# A minibinder for the copper chaperone PCu(A)C, step by step

Let us begin with an asparagine, a polar side chain on a surface crowded with methionines. It belonged to our target, the copper chaperone PCu(A)C from unclassified Ignavibacteria, and it lay against the third helix of a 68-residue minibinder.

The target sequence, possibly one domain of the protein: MILYHYSEVIMSILYFLFLTLLPTSGDNIQIEDAWIRPANAGMNSALYFNIVNESGKADTLYKATFEDAGMVMIHETYKDGDMTGMKMVNEIVVKPQTAFELKPGGFHIMLMNLKKDLKKDDKKEFELYFKSGKKIKGTATVKDKF

The starting binder: MNPEVDRALRELQRAAERGELTGKQERMFHHLRRKYYRLVRNGGPKVEIYEVQFLIMLLYEEYQDQQR

Here is the predicted structure of the unmutated complex.
């Protein structure tokens, strides 16, 4: 019965090891469904995407870059009665294990004074900078809103 | 000045005169037009000018979609 006792101990150890090998949320930020409104050079546009934070800690988007814009800023759309406005915001906090949507009528990356036309179906690269030190390159499709 | 924004403002003015804007859209159009020209006339911050331009083009796009 000595082999039986070692078998039970081994099975308990393997079961515990199996539980520790189950997938956990990674320390991972992903960008999904990135798109840009069409616009001509000299005009302004907006970049939209979802930020998916699968990590166990909050992170903070504080900067974006886009080569073909004169200025790039994080903005929020707001309503005041019948009036729609927008304002620059310094950052977006994305809580652990959640997603943050940038969409028309909400938050967006404002692309100001474009250097080139953004034509439907163009693919455009951008970079996002997080306070954690993460830098994420994404690719957006130029198209009308979903 | 921006020719594309100026054209959008002229077309929105014509739409307002023809009764093709909703009450909310017409109030927004007059607000944005007044703010835009004030910012441009007074040499307001470029960021604010670009924000108003973007809002004008969104309103114009909304109007165009309604006409399809």

That asparagine was the target's Asn44. The binder's third helix also covered the neighbouring strands, while its first helix met the target loop carrying Asn40 and Met43, and its second met the target's Asp82 to Thr84.

Every structure and outcome here was computed from models of the interface, and none was measured. Each step made replacements in the best binder so far, which we will call the template.

## 1. E4R

The binder's Glu4, in the first helix, hydrogen-bonded to the target's Asn40 and rested against Met43. According to the prediction, E4R made the binder far worse at holding the target. Arginine kept both partners and even added packing against Asn40, so the contacts did not explain the loss, though the reversed charge may have mattered. Glu4 stayed.

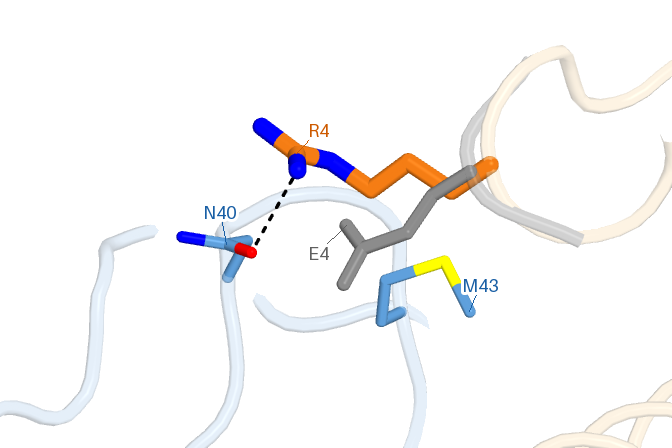
E4R beside the target's Asn40 and Met43, with the old side chain gray, the new one orange and target residues blue. Only one of the repeated predictions is pictured each time, with dashes for its possible hydrogen bonds; the text follows the consensus of the predictions, so the two can differ.

## 2. V47I, Y50L and Q53Y

In the third helix, Val47 touched the target's Met71, Met73 and Met112. Tyr50 lay against Asn44, Met71, Met112 and Asn113, and Gln53 hydrogen-bonded to Asn44. By the model's reckoning, the variant with V47I, Y50L and Q53Y was a far weaker binder than the template, and it was dropped. It could not be placed reliably on the target, leaving no contacts to interpret.

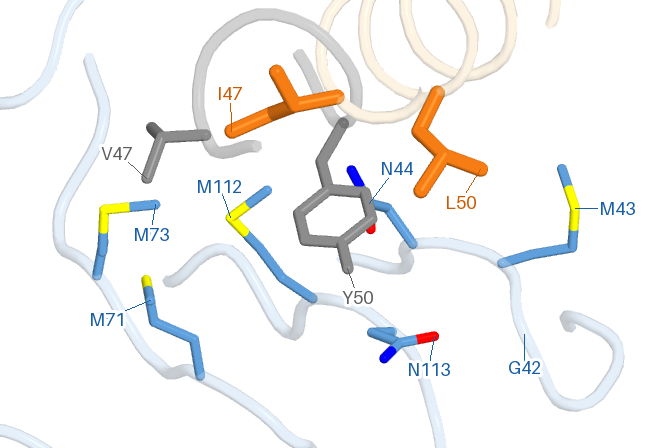
Y50L and V47I, with target residues including Asn44, Met71, Met73 and Met112.

## 3. E4Q, H31R and L55F

This step reached into every helix. Glu4 met the target's Asn40 and Met43, His31 leaned on Met83, and Leu55 covered Thr84, Gly85 and Met86. Taken as a whole, the variant was predicted to bind far less tightly than the template, which was kept. No dependable complex emerged, and the loss could not be assigned to any one replacement.

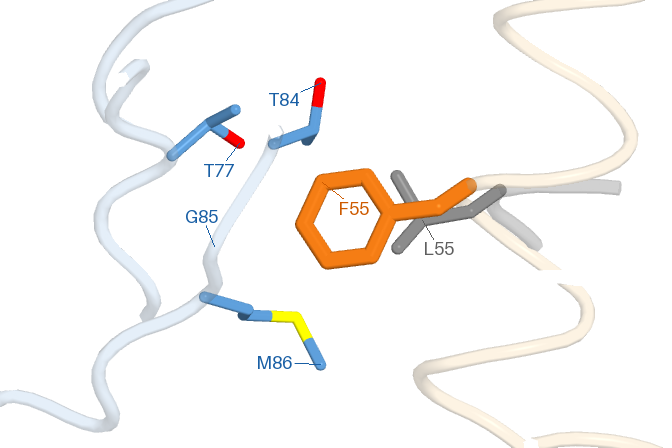
L55F near the target's Thr77, Thr84, Gly85 and Met86.

## 4. E4D

E4D kept the negative charge but shortened the side chain that reached the target's Asn40 and Met43. Next to the template, this variant bound worse in the model. Both the hydrogen bond and the packing survived. Since arginine had fared worse still, one reading was that charge and reach both counted here. Glutamate remained.

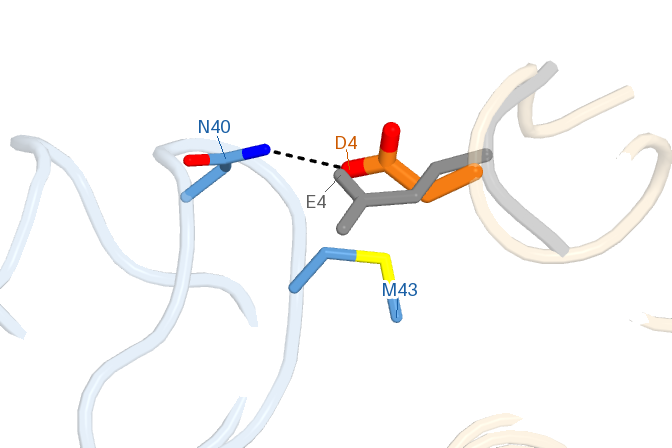
E4D with the target's Asn40 and Met43.

## 5. Y50F

Y50F removed the hydroxyl from the ring lying against the target's Asn44, Met71, Met112 and Asn113. Probably, going by the prediction, it left the binder holding the target less tightly. Phenylalanine kept those neighbours, along with the hydrogen bond from its own backbone to Asn44. The hydroxyl seemed to contribute something the contacts did not reveal, and Tyr50 was retained.

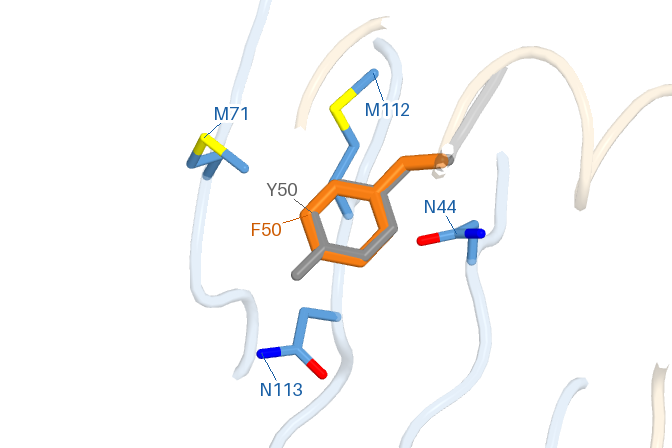
Y50F among the target's Asn44, Met71, Met112 and Asn113.

## 6. Q53Y

Now Q53Y came alone, putting an aromatic ring where glutamine had hydrogen-bonded to the target's Asn44. According to the prediction, it made the binder much worse at holding the target, and it was discarded. The model found no trustworthy arrangement, perhaps because the rigid ring could not fit where a slender polar chain had. This replacement could have been enough to explain step 2, although that did not clear its companions.

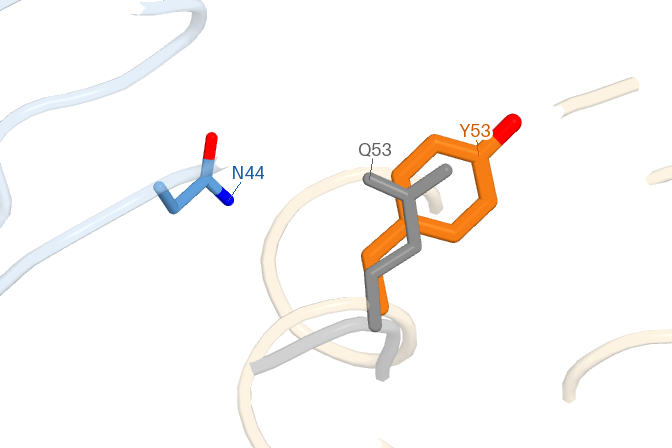
Q53Y beside the target's Asn44.

## 7. L58I

The binder's Leu58 rested against the target's Arg37, and L58I moved its branch point closer to the backbone. By the model's reckoning, the variant was about as good a binder as the template. Isoleucine still touched Arg37, suggesting that this contact did not demand an exact shape. With nothing gained, leucine stayed.

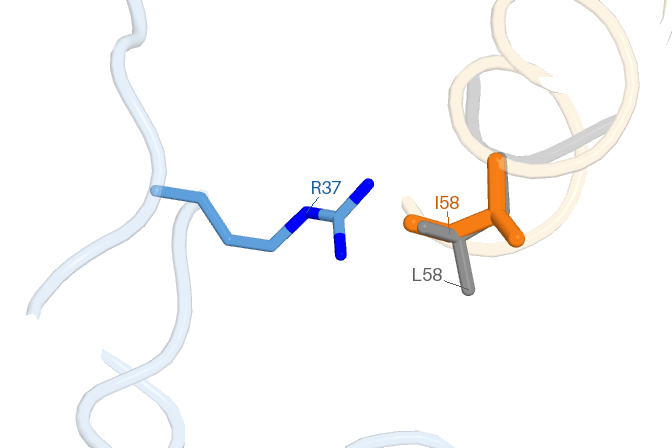
L58I beside the target's Arg37.

## 8. F54Y

The binder's Phe54 sat among the target's Arg37, Asn44, Ser45, Ala46, Met86 and Met110. Taken alone, F54Y was expected to leave the binder holding far less tightly than the template. No reliable bound structure was obtained. A hydroxyl at the tip of an enclosed ring needs both room and a polar partner, and it may have lacked either here. Phe54 was kept.

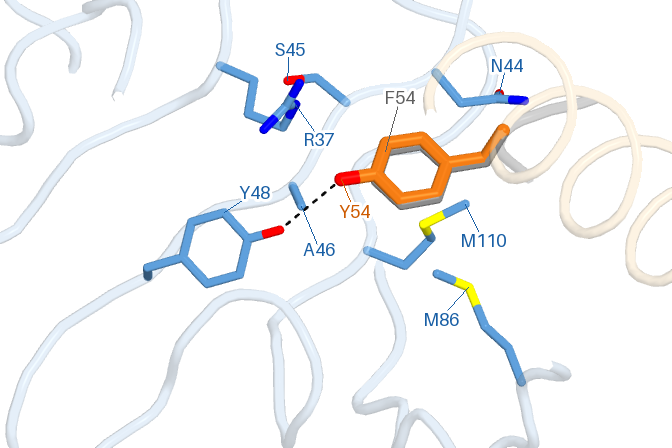
F54Y with target residues including Arg37, Ala46, Tyr48, Met86 and Met110.

## 9. H31R, V47P and E51D

Before these replacements, His31 touched the target's Met83, and Val47 touched Met71, Met73 and Met112. Glu51 hydrogen-bonded to the target's His75 and lay against Met86. Next to the template, the variant was computed to bind far worse, and it was set aside. Its position on the target was uncertain. Proline can disturb a helix and aspartate might have fallen short of His75, but neither idea was tested separately.

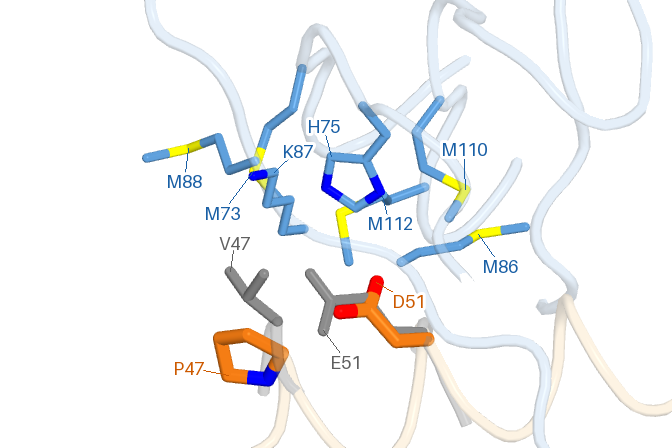
E51D and V47P near target residues including Met73, His75, Met86 and Met112.

## 10. Q53E

Q53E turned the amide that hydrogen-bonded to the target's Asn44 into a carboxylate of nearly the same shape. Probably, the model indicated, this left the binder holding the target more tightly. The hydrogen bond remained, and a charged acceptor may have made a better partner for the asparagine's amide. Glu53 became part of the template.

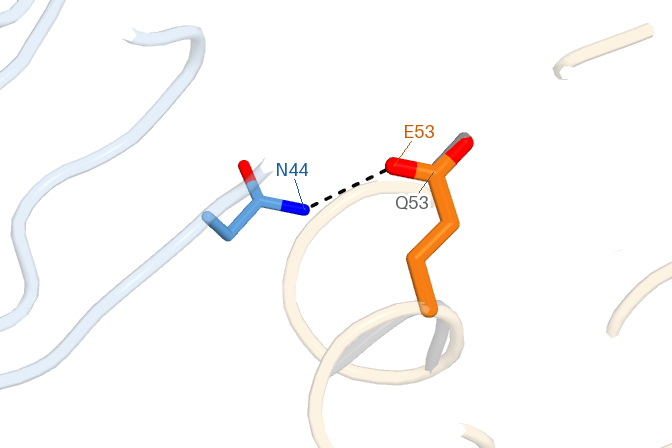
Q53E beside the target's Asn44.

## 11. K24A

In the second helix, K24A trimmed a lysine that lay against the target's Asp82. According to the prediction, it made the binder no better or worse at holding the target. Alanine still touched Asp82, so the long, charged side chain apparently added little. The template kept Lys24.

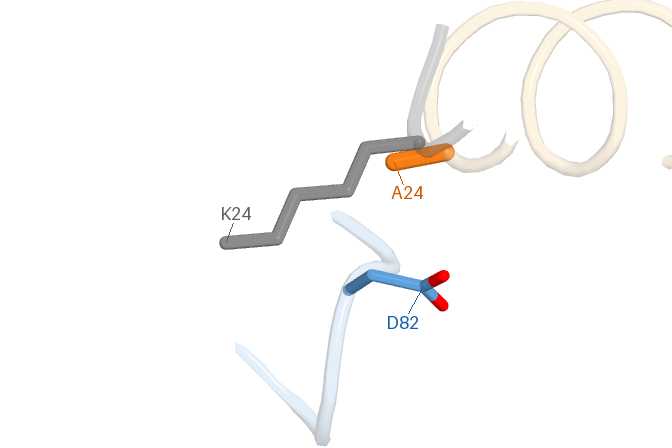
K24A beside the target's Asp82.

## 12. M28R, L55F and I56T

The binder's Met28 touched the target's Met83 and Thr84, Leu55 covered Thr84 through Met86, and Ile56 had no consistent partner on the target. By the model's reckoning, this variant was a much weaker binder than the template, and it went no further.

Arg28 gave up the methionine's contacts and merely grazed the target's Asp82. Phe55 additionally reached Thr77, Thr56 stayed out of steady contact, and the binder's Tyr50 lost the target's Met71. The larger side chains may have shifted how the binder sat.

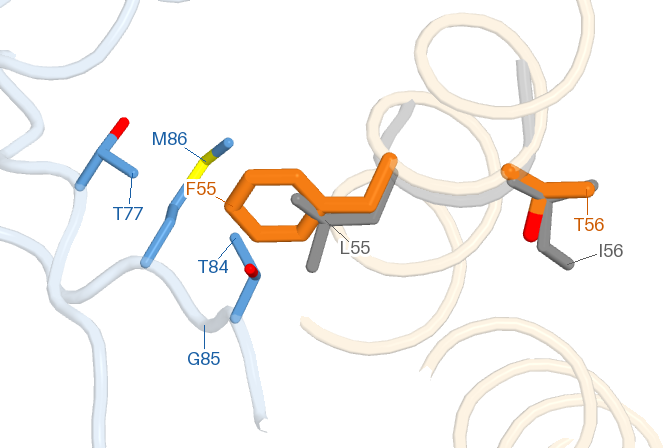
L55F and I56T, with the target's Thr77, Thr84, Gly85 and Met86.

## 13. M1S, M28Q and I56T

Here I56T returned, with M1S and M28Q. Of the old residues, only Met28 steadily touched the target, at Met83 and Thr84. Taken together, these replacements were predicted to give tighter binding than the template, and all three were carried forward.

Gln28 preserved the packing and added a hydrogen bond to the backbone of the target's Thr84. Glutamine offers roughly methionine's reach with a polar tip, which made that bond a plausible explanation. Ser1 and Thr56 made no lasting target contacts, but their share in the gain could not be ruled out.

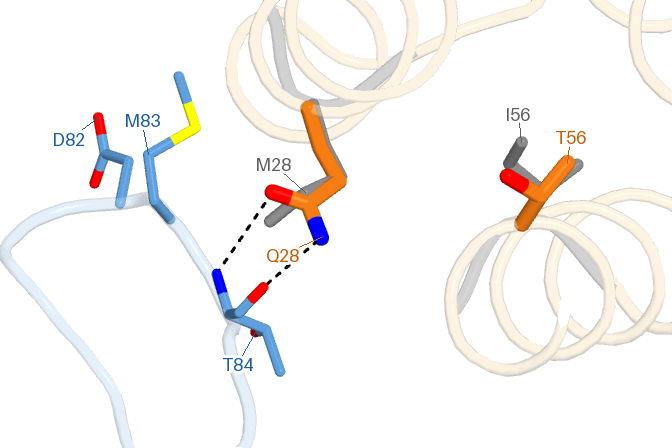
M28Q and I56T, with the target's Asp82, Met83 and Thr84.

## 14. E53H

E53H exchanged the glutamate bonded to the target's Asn44 for an imidazole ring. Next to the template, the variant bound far worse in the prediction. Histidine only brushed Asn44, and the hydrogen bond was gone. Together with the tyrosine result, this suggested a need for a flexible, unbulky acceptor at this position. Glu53 stayed.

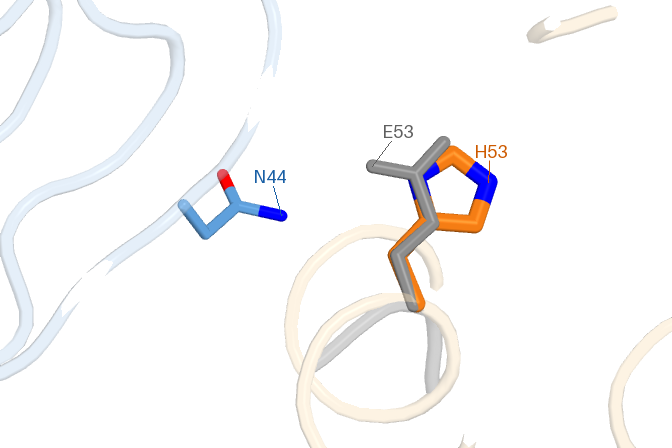
E53H beside the target's Asn44.

## 15. K24V

In this template, Lys24 touched the target's Asp82 and sat near the like charge of the target's Lys79. Probably, on the computed evidence, K24V left the binder holding just about as tightly. Valine kept the Asp82 contact, and removing the possible repulsion brought no clear benefit. As with alanine, the position seemed tolerant, and the template was unchanged.

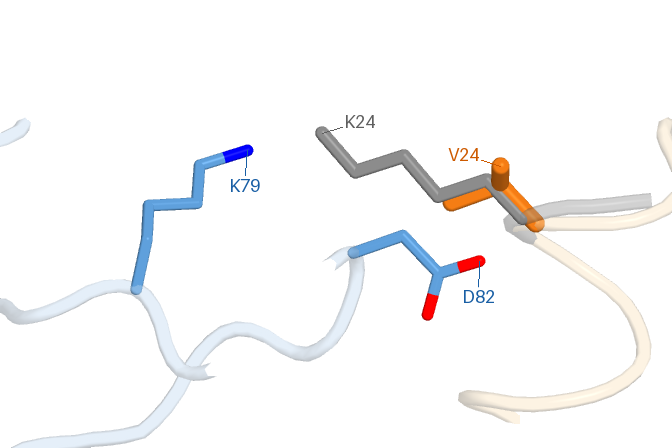
K24V near the target's Lys79 and Asp82.

## 16. F54I

F54I put a smaller, branched side chain in place of the ring that met the target's Arg37, Asn44, Ser45, Ala46, Met86 and Met110. According to the prediction, it made the binder worse at holding the target. Isoleucine lost Arg37 and Ala46 while keeping the rest. It seemed to underfill a space that tyrosine may have overfilled, and phenylalanine remained.

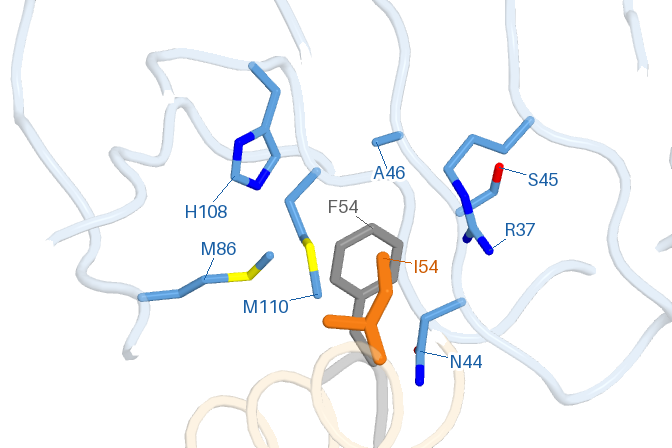
F54I among target residues including Arg37, Asn44, Ala46, Met86 and Met110.

## 17. K24L, E51I and L58Q

Lys24 lay by the target's Asp82 and Lys79, Glu51 engaged His75 and Met86, and Leu58 by now only skimmed Arg37. By the model's reckoning, replacing all three gave a weaker binder than the template, which stood.

Leu24 still touched Asp82 and Gln58 settled against Arg37. Ile51 touched His75 but lost the hydrogen bond and the Met86 contact. Elsewhere, the binder's Asn2 lost its bond to the backbone of the target's Gly42, and Tyr50 parted from Met71. E51I was a reasonable suspect, though it was never isolated.

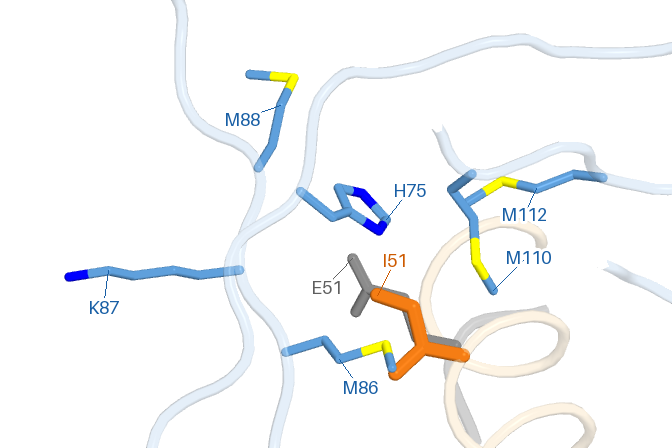
E51I near target residues including His75, Met86 and Met110.

## 18. V47M, Y50L and E51F

Val47 and Tyr50 shared the target's Met71 and Met112, while Glu51 hydrogen-bonded to His75. Taken as a set, these hydrophobic replacements were expected to leave binding far looser than the template's, and none was adopted. The model could not settle on a credible complex. Greasy side chains alone apparently did not satisfy this methionine-rich surface, where shape and polar partners may also have mattered.

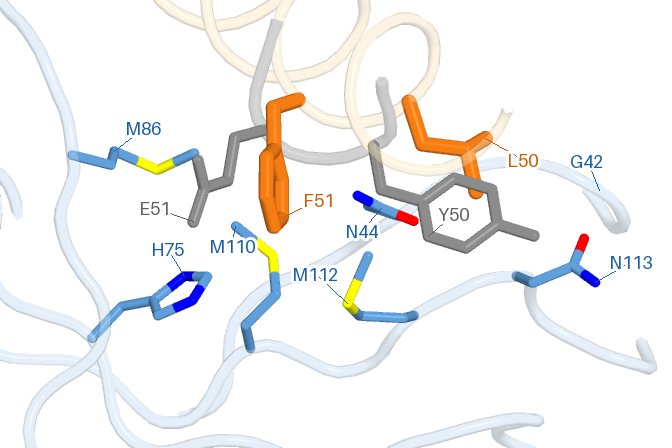
E51F and Y50L, with target residues including Asn44, His75, Met86 and Met112.

## 19. M57I

The binder's Met57 lay against the target's Met43, and M57I made it shorter and branched. Next to the template, the variant was predicted to bind about equally well. Isoleucine maintained the contact, suggesting that either hydrophobic side chain could serve. Met57 stayed.

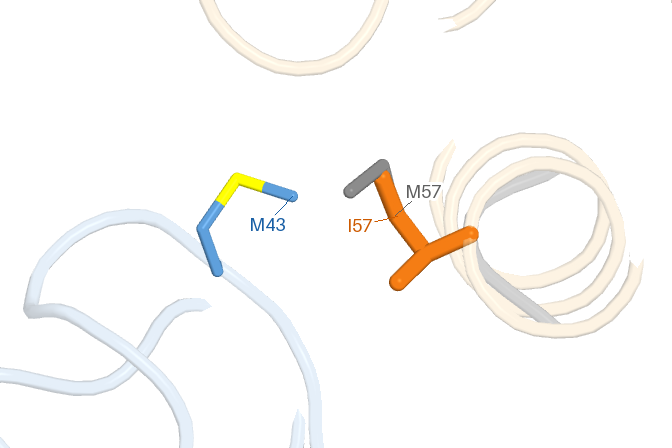
M57I beside the target's Met43.

## What this target wanted from a binder

The best design came from step 13 and carried M1S, M28Q, Q53E and I56T. It was predicted to bind far better than the starting design, and its interface was modelled with confidence.

Its sequence: SNPEVDRALRELQRAAERGELTGKQERQFHHLRRKYYRLVRNGGPKVEIYEVEFLTMLLYEEYQDQQR

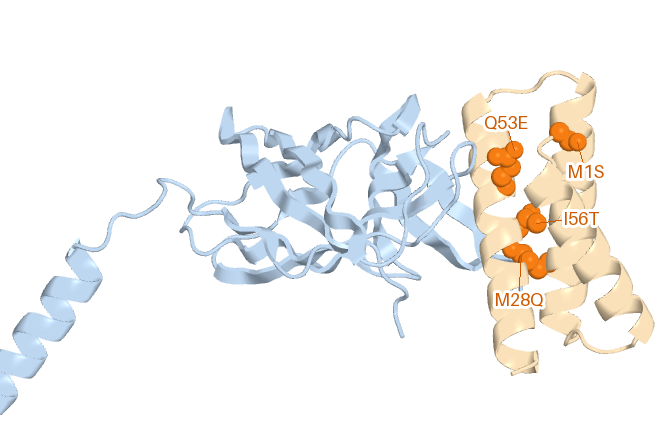
The whole final complex, with the target pale blue, the binder pale orange and the side chains that differ from the start as orange spheres.

The predictions favored an interface built on the binder's third helix. They preferred phenylalanine at 54, against the target's Ala46, Met86 and Met110, and tyrosine at 50, against Met71 and Met112. At 53 they favored glutamate over glutamine as the partner for the target's Asn44. The binder's Val47, among the methionines, Glu51, at His75, and Leu55, over Gly85, also looked worth keeping, although they were only ever replaced in groups.

Around that core, the models favored glutamate at binder position 4, facing the target's Asn40. Glutamine at 28, bonded to the target's Thr84 backbone, belonged to the best design but was never tested alone. Binder positions 24, 57 and 58 tolerated the single replacements tried.

What the predictions argued against was a reversed charge or shorter reach at 4, a missing hydroxyl at 50, a ring at 53, and either an added hydroxyl or a lost ring at 54. Overall, they favored closely fitted aromatic rings against the target's methionines, flanked by flexible polar side chains long enough to reach their partners.